# A minibinder against acyl carrier protein

The target is a gammaproteobacterial acyl carrier protein, a small, acidic protein of the family that ferries growing acyl chains between enzymes.

Target sequence: MVNLDVIKKALEESGAAVDTEGLVLDKTFEEAGFDSLDMFNLFVELEQLTGHQVPDELIDELTSPAALIAYFSKLND

Starting binder, 88 residues: SSREERREILAELRKIKELLKEDKDITKEQVKRIISSEGFFILRRLYRMNDPAREFVRELFEKMKKKAAKDKDKELYREVKNQWRAIQ

This is the structural model for those sequences.
Amino acid sequence: MVNLDVIKKALEESGAAVDTEGLVLDKTFEEAGFDSLDMFNLFVELEQLTGHQVPDELIDELTSPAALIAYFSKLND
Amino acid sequence: SSREERREILAELRKIKELLKEDKDITKEQVKRIISSEGFFILRRLYRMNDPAREFVRELFEKMKKKAAKDKDKELYREVKNQWRAIQ
């Protein structure tokens, strides 16, 4: 299950320099200071954890923790 | 492990991003580190992710080609050119 704590851990494990304490559900990763390299690594970590690939066409929509949680919660294995 | 290799390549890309902001040269060692097979995967996905990432990858390949040419390293130049062609 993907939740905010899982997302924070994935960003920390990926080596992001930005502190995850400012990350809240409804703010974008960009607003929290994360860049495209941080986002790339987050998606890869979440894909490895869940076994589901994030389609490239959806990346522009998955810009906040709430969006990621909603996306992964709707997947049927 | 590819996870460790990915993290190392991403760390190098962050350093290079700062160099590109200042229009500074990159080293041949940096070029070689990031054109690996794991680096190709990372660069290809970045190129397709969004407009800022795409521009970064384009600038990176321009700088890598220029470095290989400056060093007269024909094999490295060919490798960089082939990867760029494969990404597009």

The site is a largely helical surface where target L37, M39, F40, V44 and I59 lie among acidic residues, including D35, D38, E45 and D56. The binder meets it with helices 1 and 3. All structures and binding effects here are predicted by computation, and none has been measured. Each mutant is a variant of the binder, made from and compared with the working design, the best so far.

## Helix 1 and the acidic rim

The first mutant combines R3→K, R14→K and I42→V. R3 forms a salt bridge with target E45, R14 bridges to target D35 and D38 while resting on L37, and I42 lies against target F40. By the score, this mutant is far inferior. It has no reliable pose, so contacts cannot explain why such conservative changes cost so much.

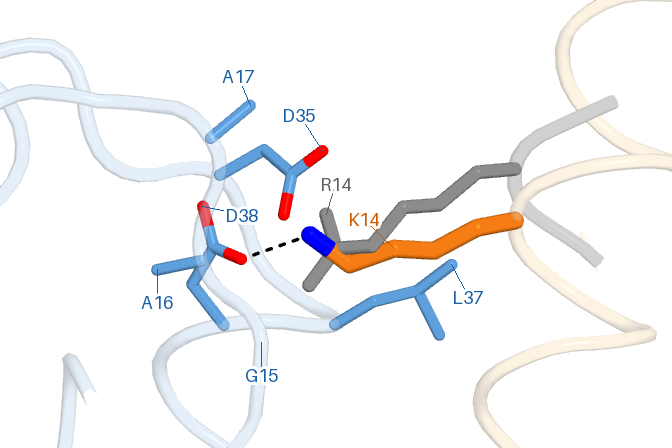
R14→K near target D35, L37 and D38, with the old side chain gray, the new one orange and target residues blue. Throughout, dashed lines are the polar contacts of just the one model drawn; the text goes by what most predictions agree on, which may be fewer bonds.

Next come R3→P, R7→L, L13→I and K17→E. Besides R3's salt bridge, these affect R7's hydrogen bond to the target E13 backbone, L13's contact with target L37, and K17's bridge to target D35. The result is far inferior, with no dependable placement. Removing three positive charges and adding a negative one plausibly suits an acidic surface poorly.

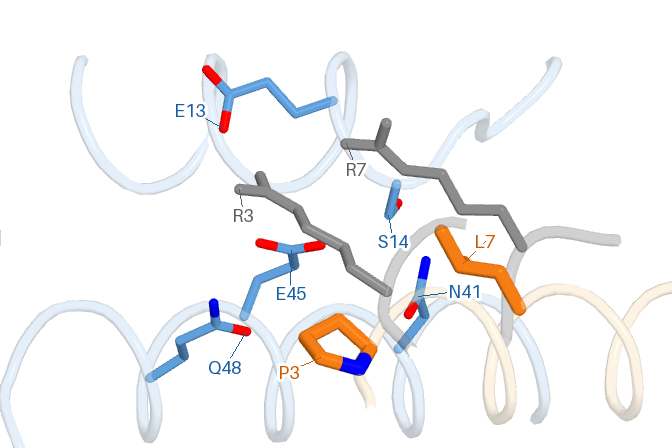
R7→L and R3→P near target E13, S14, E45 and Q48.

R6→W, R7→L, L10→F and R45→H involve both helices. R6 touches target F40, V44 and E45; R7 reaches the target E13 backbone; L10 meets target F40 and N41. R45 lies on target F40, bridges to E47 and D56, and hydrogen-bonds to the V54 backbone. The score rates the mutant far inferior, and its pose is uncertain. Lost charge and added bulk are both possible causes.

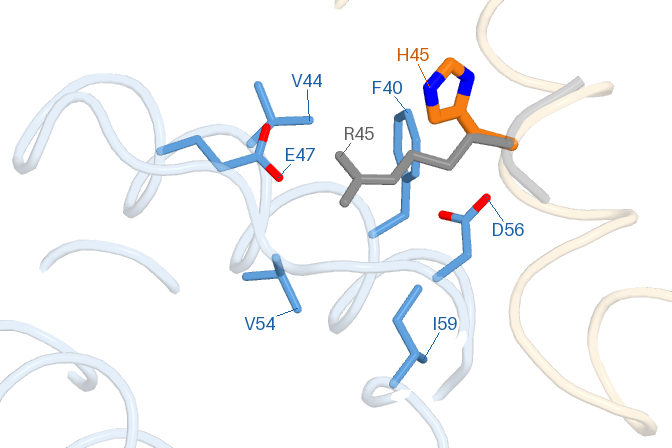
R45→H near target F40, E47, V54 and D56.

## Around target S36 and L37

In L13→Y, L46→M and N50→H, both original leucines contact target L37, L46 also meets target S36, and N50 grazes target S36 and D60. The score is essentially unchanged, and the starting binder remains the working design. Y13 keeps target L37, M46 contacts target L37 and F40, and H50 rests on target S36. Binder M49 trades target S36 for F43, and R45 loses its backbone hydrogen bond, so gains and losses may cancel.

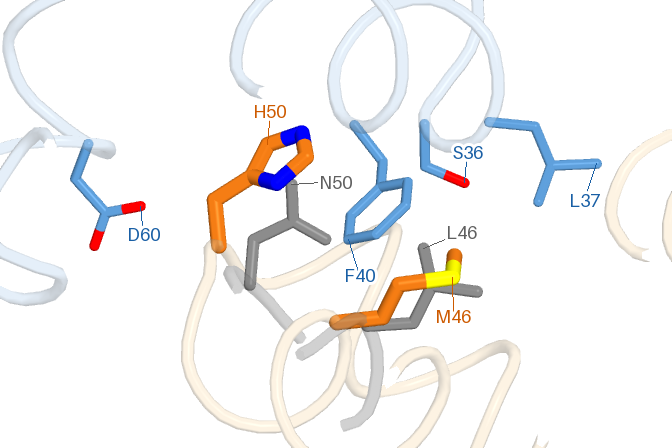
L46→M and N50→H near target S36, L37, F40 and D60.

R14→H and K17→H replace the partners of target D35 and D38, while R48→Y and N50→T alter residues that only brush target D56 and S36/D60, respectively. This combination proves far inferior by the score, and no convincing pose emerges. Histidine is mostly uncharged at neutral pH, so it is probably a poor substitute beside these aspartates.

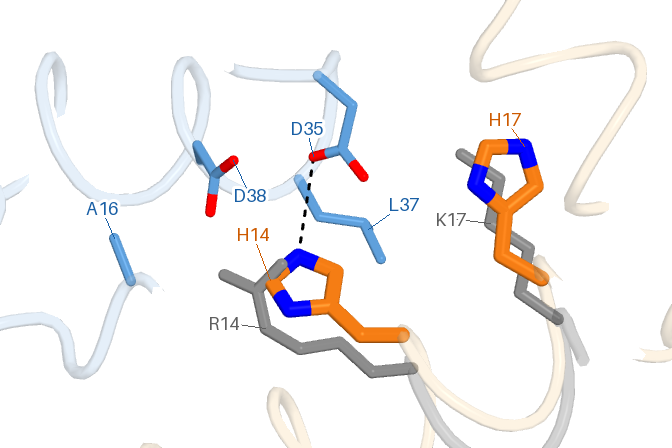
R14→H and K17→H near target D35, L37 and D38.

The next mutant carries R3→Y, L10→K, L46→Y and M49→T. R3 pairs with target E45, L10 covers target F40 and N41, L46 meets target S36 and L37, and M49 spans target S36, M39, F40 and I59. It scores as far inferior. Its placement is unresolved, but a charge at 10 and a short polar residue at 49 could both disrupt hydrophobic packing.

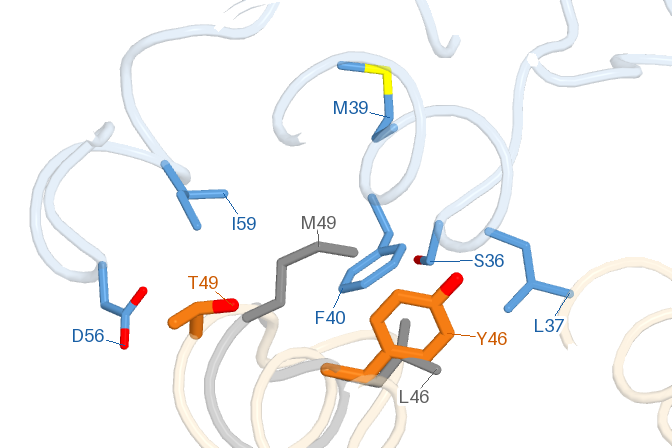
M49→T and L46→Y in an overlay of the two designs, near target S36, L37, M39, F40 and I59.

E8→A changes a helix 1 residue with no lasting target contact. The score finds the two designs comparable, and the mutation is not kept. A8 makes no steady contact either. Small shifts elsewhere, with R3 gaining target Q48 and R6 losing target F40, among others, bring no net benefit.

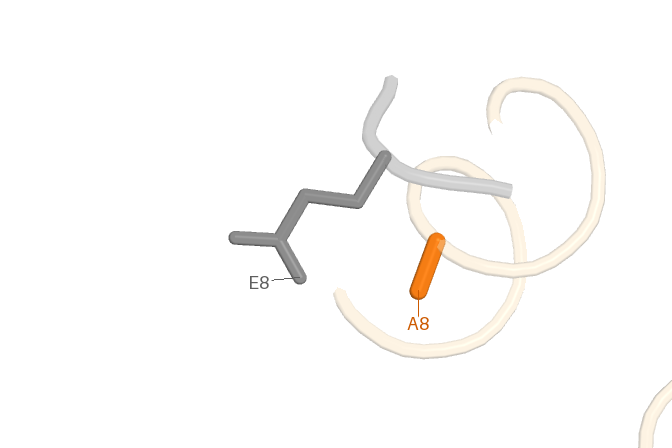
E8→A, with no target residue close enough to draw.

R3→N, L46→F, M49→G and P52→F affect the bridge to target E45, the helix 3 packing on target S36, L37, M39, F40 and I59, and a proline that skims target S36. The mutant is inferior by the score and lacks a trustworthy pose. Glycine removes a well-packed side chain and tends to destabilize helices, though the other mutations may contribute.

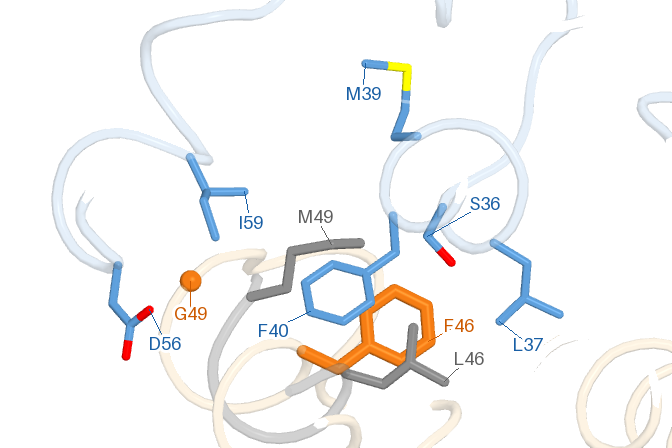
M49→G and L46→F near target S36, L37, M39, F40 and I59.

## The flanks of target F40

F41→E replaces a binder ring that only grazes target F40. The score hardly moves, so the working design stands. E41 has no steady contact, and binder R6 slips off target F40. The ring at 41 apparently contributes little.

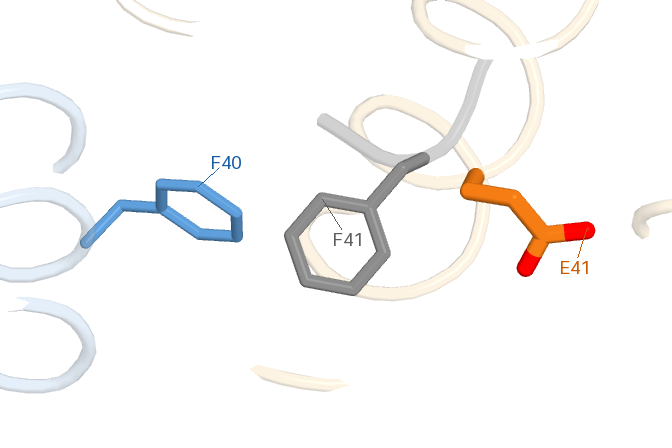
F41→E near target F40.

L10→V, R14→K, L20→I and F41→Y come together. L10 touches target F40 and N41, R14 meets target D35, L37 and D38, L20 has no steady partner, and F41 brushes target F40. This mutant is on a par by the score and is set aside. V10 adds target L37 and Y41 settles against target F40, while K14 keeps target L37 and D38 but loses D35. Lysine at 14 is evidently tolerable here, so it seems unlikely to explain the first mutant alone.

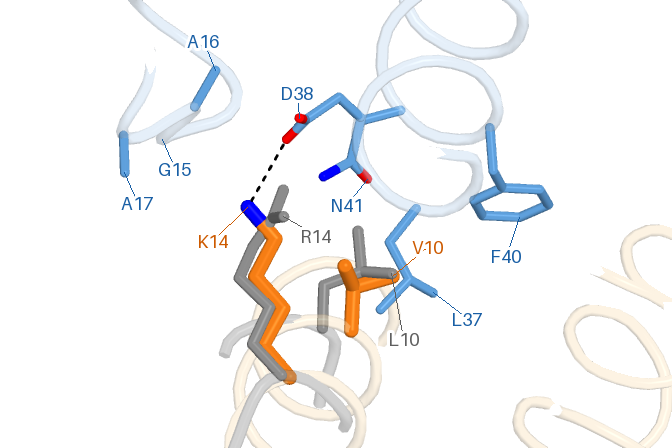
R14→K and L10→V near target L37, D38, F40 and N41.

With R3→I, L10→D and L13→M, the affected contacts are target E45, F40/N41 and L37, respectively. The outcome is far inferior by the score, without a credible pose. Aspartate at 10 is a likely culprit, since it would bring negative charge to a hydrophobic spot on an already acidic target.

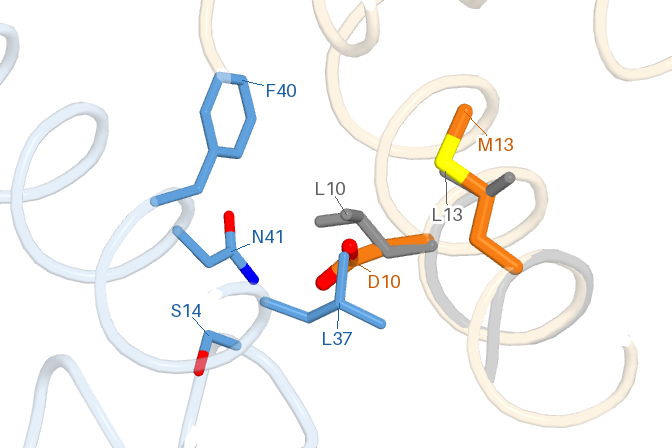
L10→D and L13→M in an overlay of the two designs, near target L37, F40 and N41.

R6→K and R7→K alter the arginines touching target F40, V44, E45 and the E13 backbone, while L46→R and M49→F alter the packing around target S36, L37, M39, F40 and I59. The score places this mutant far below the working design, and its docking is uncertain. A long, charged residue at 46 may fit badly, but nothing isolates it.

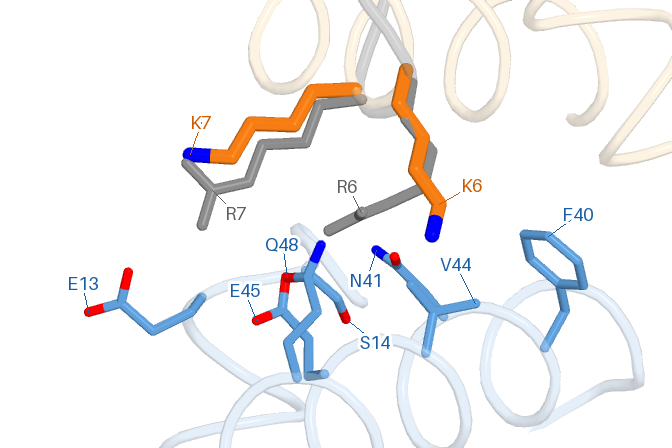
R6→K and R7→K in an overlay of the two designs, near target E13, F40, V44 and E45.

## Helix 3 and the hydrophobic patch

The next set is R3→K, R45→F and M49→Y. R3 pairs with target E45, R45 ties together target F40, E47, V54 and D56, and M49 covers target S36, M39, F40 and I59. This mutant is far superior by the score and becomes the working design. F45 nestles among target M39, F40, F43 and I59, and Y49 contacts target S36, M39, I59 and T63. K3 has no steady partner, R6 loses target V44, and R7 loses its backbone hydrogen bond. Burying the patch under two rings probably outweighs the lost salt bridges, though the mutations' shares cannot be separated.

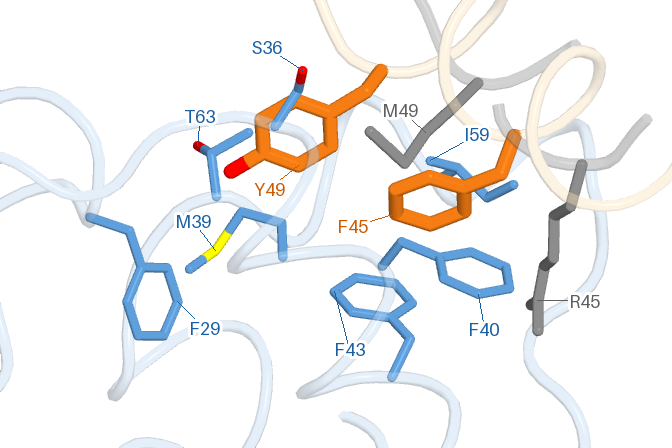
M49→Y and R45→F near target S36, M39, F40, F43, I59 and T63.

R6→H, L13→Q, F41→D and A53→L follow. R6 and F41 now both rest on target F40, L13 touches target L37, and A53 skims target S36. By the score the result is far inferior, and no pose is secure. Polar glutamine may cover target L37 poorly, although any of the mutations could be responsible.

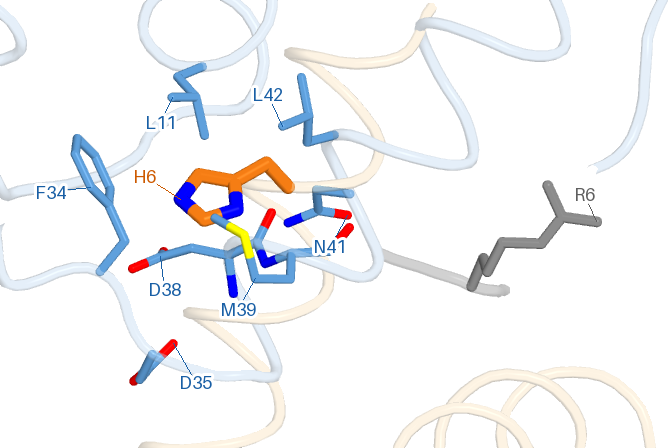
R6→H in an overlay of the two designs, near target D35, D38, M39 and N41.

L46→V shortens a side chain lying against target S36 and L37. The score judges it superior, and it is carried forward. V46 retains only target S36, so added contact does not explain the gain. A compact residue may let helix 3 seat more comfortably.

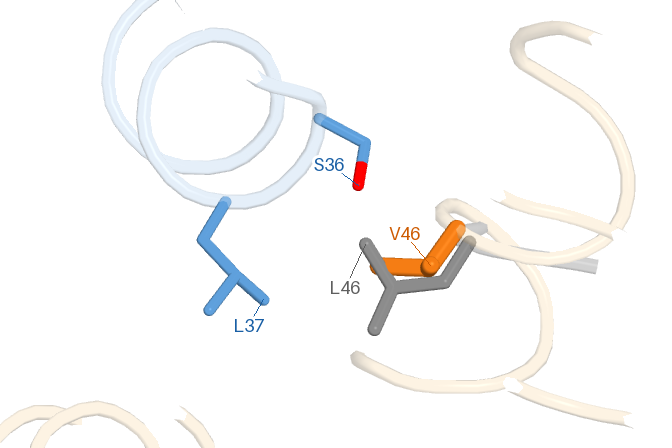
L46→V near target S36 and L37.

## The edges and center of the interface

L20→I, F41→E, P52→R and K65→L make up the next mutant. L20 and K65 have no steady partners, F41 lies on target F40, and P52 barely reaches target E30. It comes out superior by the score, and all four mutations enter the working design. R52 forms a salt bridge with target E30, E41 only brushes target F40, and I20 and L65 stay clear. The new charge pair is the likeliest source of the gain, though it is not tested alone.

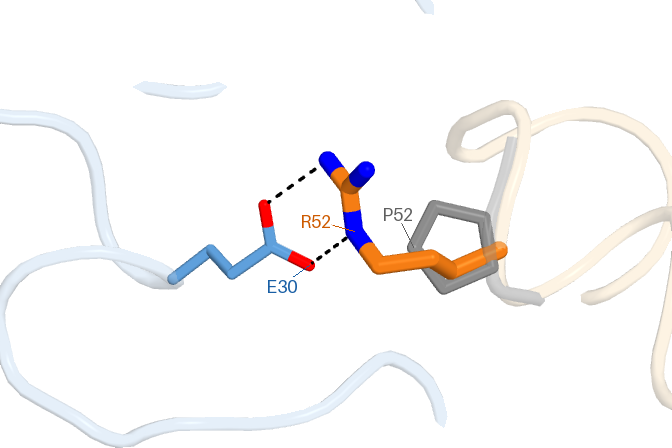
P52→R near target E30.

In R6→F, L10→V, I42→V and Q83→M, R6 and I42 start against target F40, L10 touches target L37, and Q83 has no lasting contact. The mutant is superior by the score and takes over as the working design. F6 covers target F40 and V44, both valines keep their predecessors' partners, and M83 stays off the target. K3 gains a hydrogen bond to target Q48 and R7 gains target S14 and E45, while R48 loses a bridge to target D56. A ring with smaller neighbors may fit more snugly around target F40.

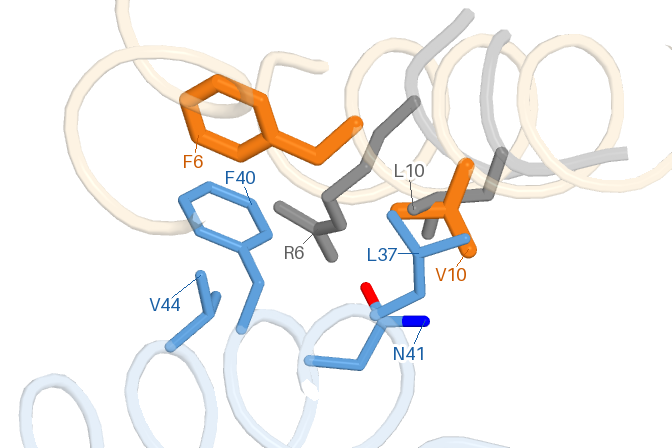
R6→F and L10→V near target L37, F40, N41 and V44.

F6→R, F45→H and V46→L change the residues on target F40/V44, the M39/F40/F43/I59 patch, and S36, respectively. The score marks this mutant as far inferior. The binder adopts a different pose, with R6 at target D35 and L37, H45 on target L37, and L46 on target L37 and F40. Losing both phenylalanines probably removes the anchors that set its orientation.

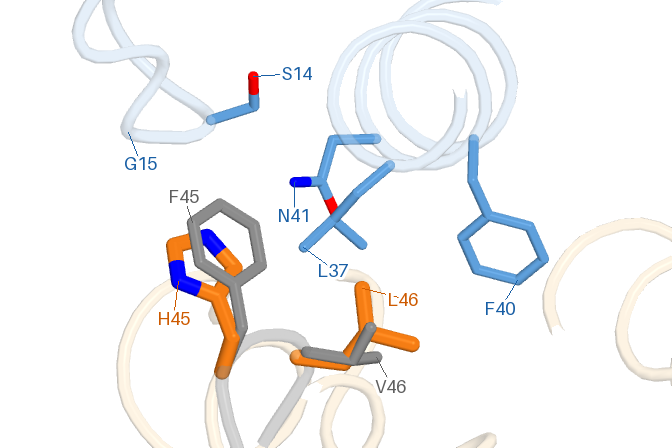
F45→H and V46→L in an overlay of the two designs, near target L37, F40 and N41.

F45→L swaps the ring that meets target M39, F40, F43 and I59 for an aliphatic side chain. It is inferior by the score and is not adopted. L45 keeps the other partners but loses target M39. Binder V10 gains target N41, while R48 and N50 lose target D56 and E30, respectively. Hydrophobicity alone seems insufficient, and the broader ring probably fills the patch better.

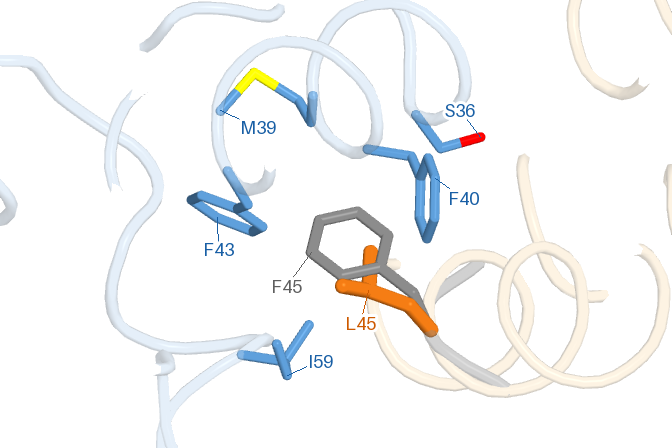
F45→L near target M39, F40, F43 and I59.

## What the target wants from a binder

The best design overall is the working design completed by R6→F, L10→V, I42→V and Q83→M. It is far superior to the start by the score, with a confidently predicted interface.

Final binder: SSKEEFREIVAELRKIKELIKEDKDITKEQVKRIISSEGFEVLRFVYRYNDRAREFVRELFEKMLKKAAKDKDKELYREVKNMWRAIQ

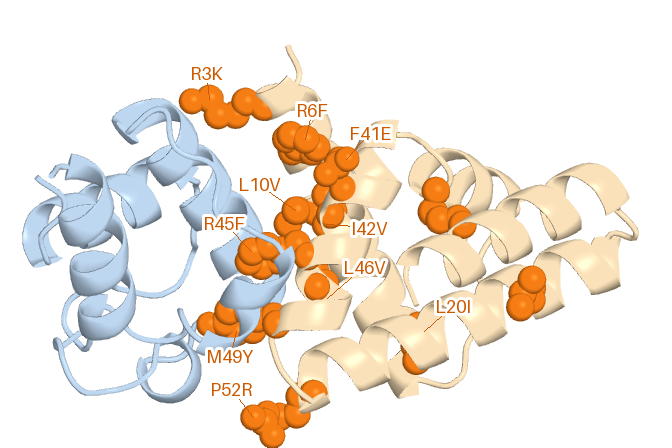
The final complex, with the target pale blue, the binder pale orange and side chains that differ from the start as orange spheres.

The predictions favor an aromatic center: binder F45 on target M39, F40, F43 and I59, Y49 beside it reaching target S36 and T63, and F6 over target F40 and V44. Compact hydrophobic residues suit binder positions 10, 42 and 46, while L13 helps cover target L37. Single mutations support phenylalanine over leucine at 45 and valine over leucine at 46; most other preferences are inferred from combinations.

Around that center, the predictions favor positive charge, with binder K3 and R7 at target E45, R14 at target D35 and D38, R44 at target D56, and R52 at target E30. They argue against stripping charge from this rim, placing charged residues at 10 or 46, putting bulky rings at 46, or shrinking the side chains at 45 and 49.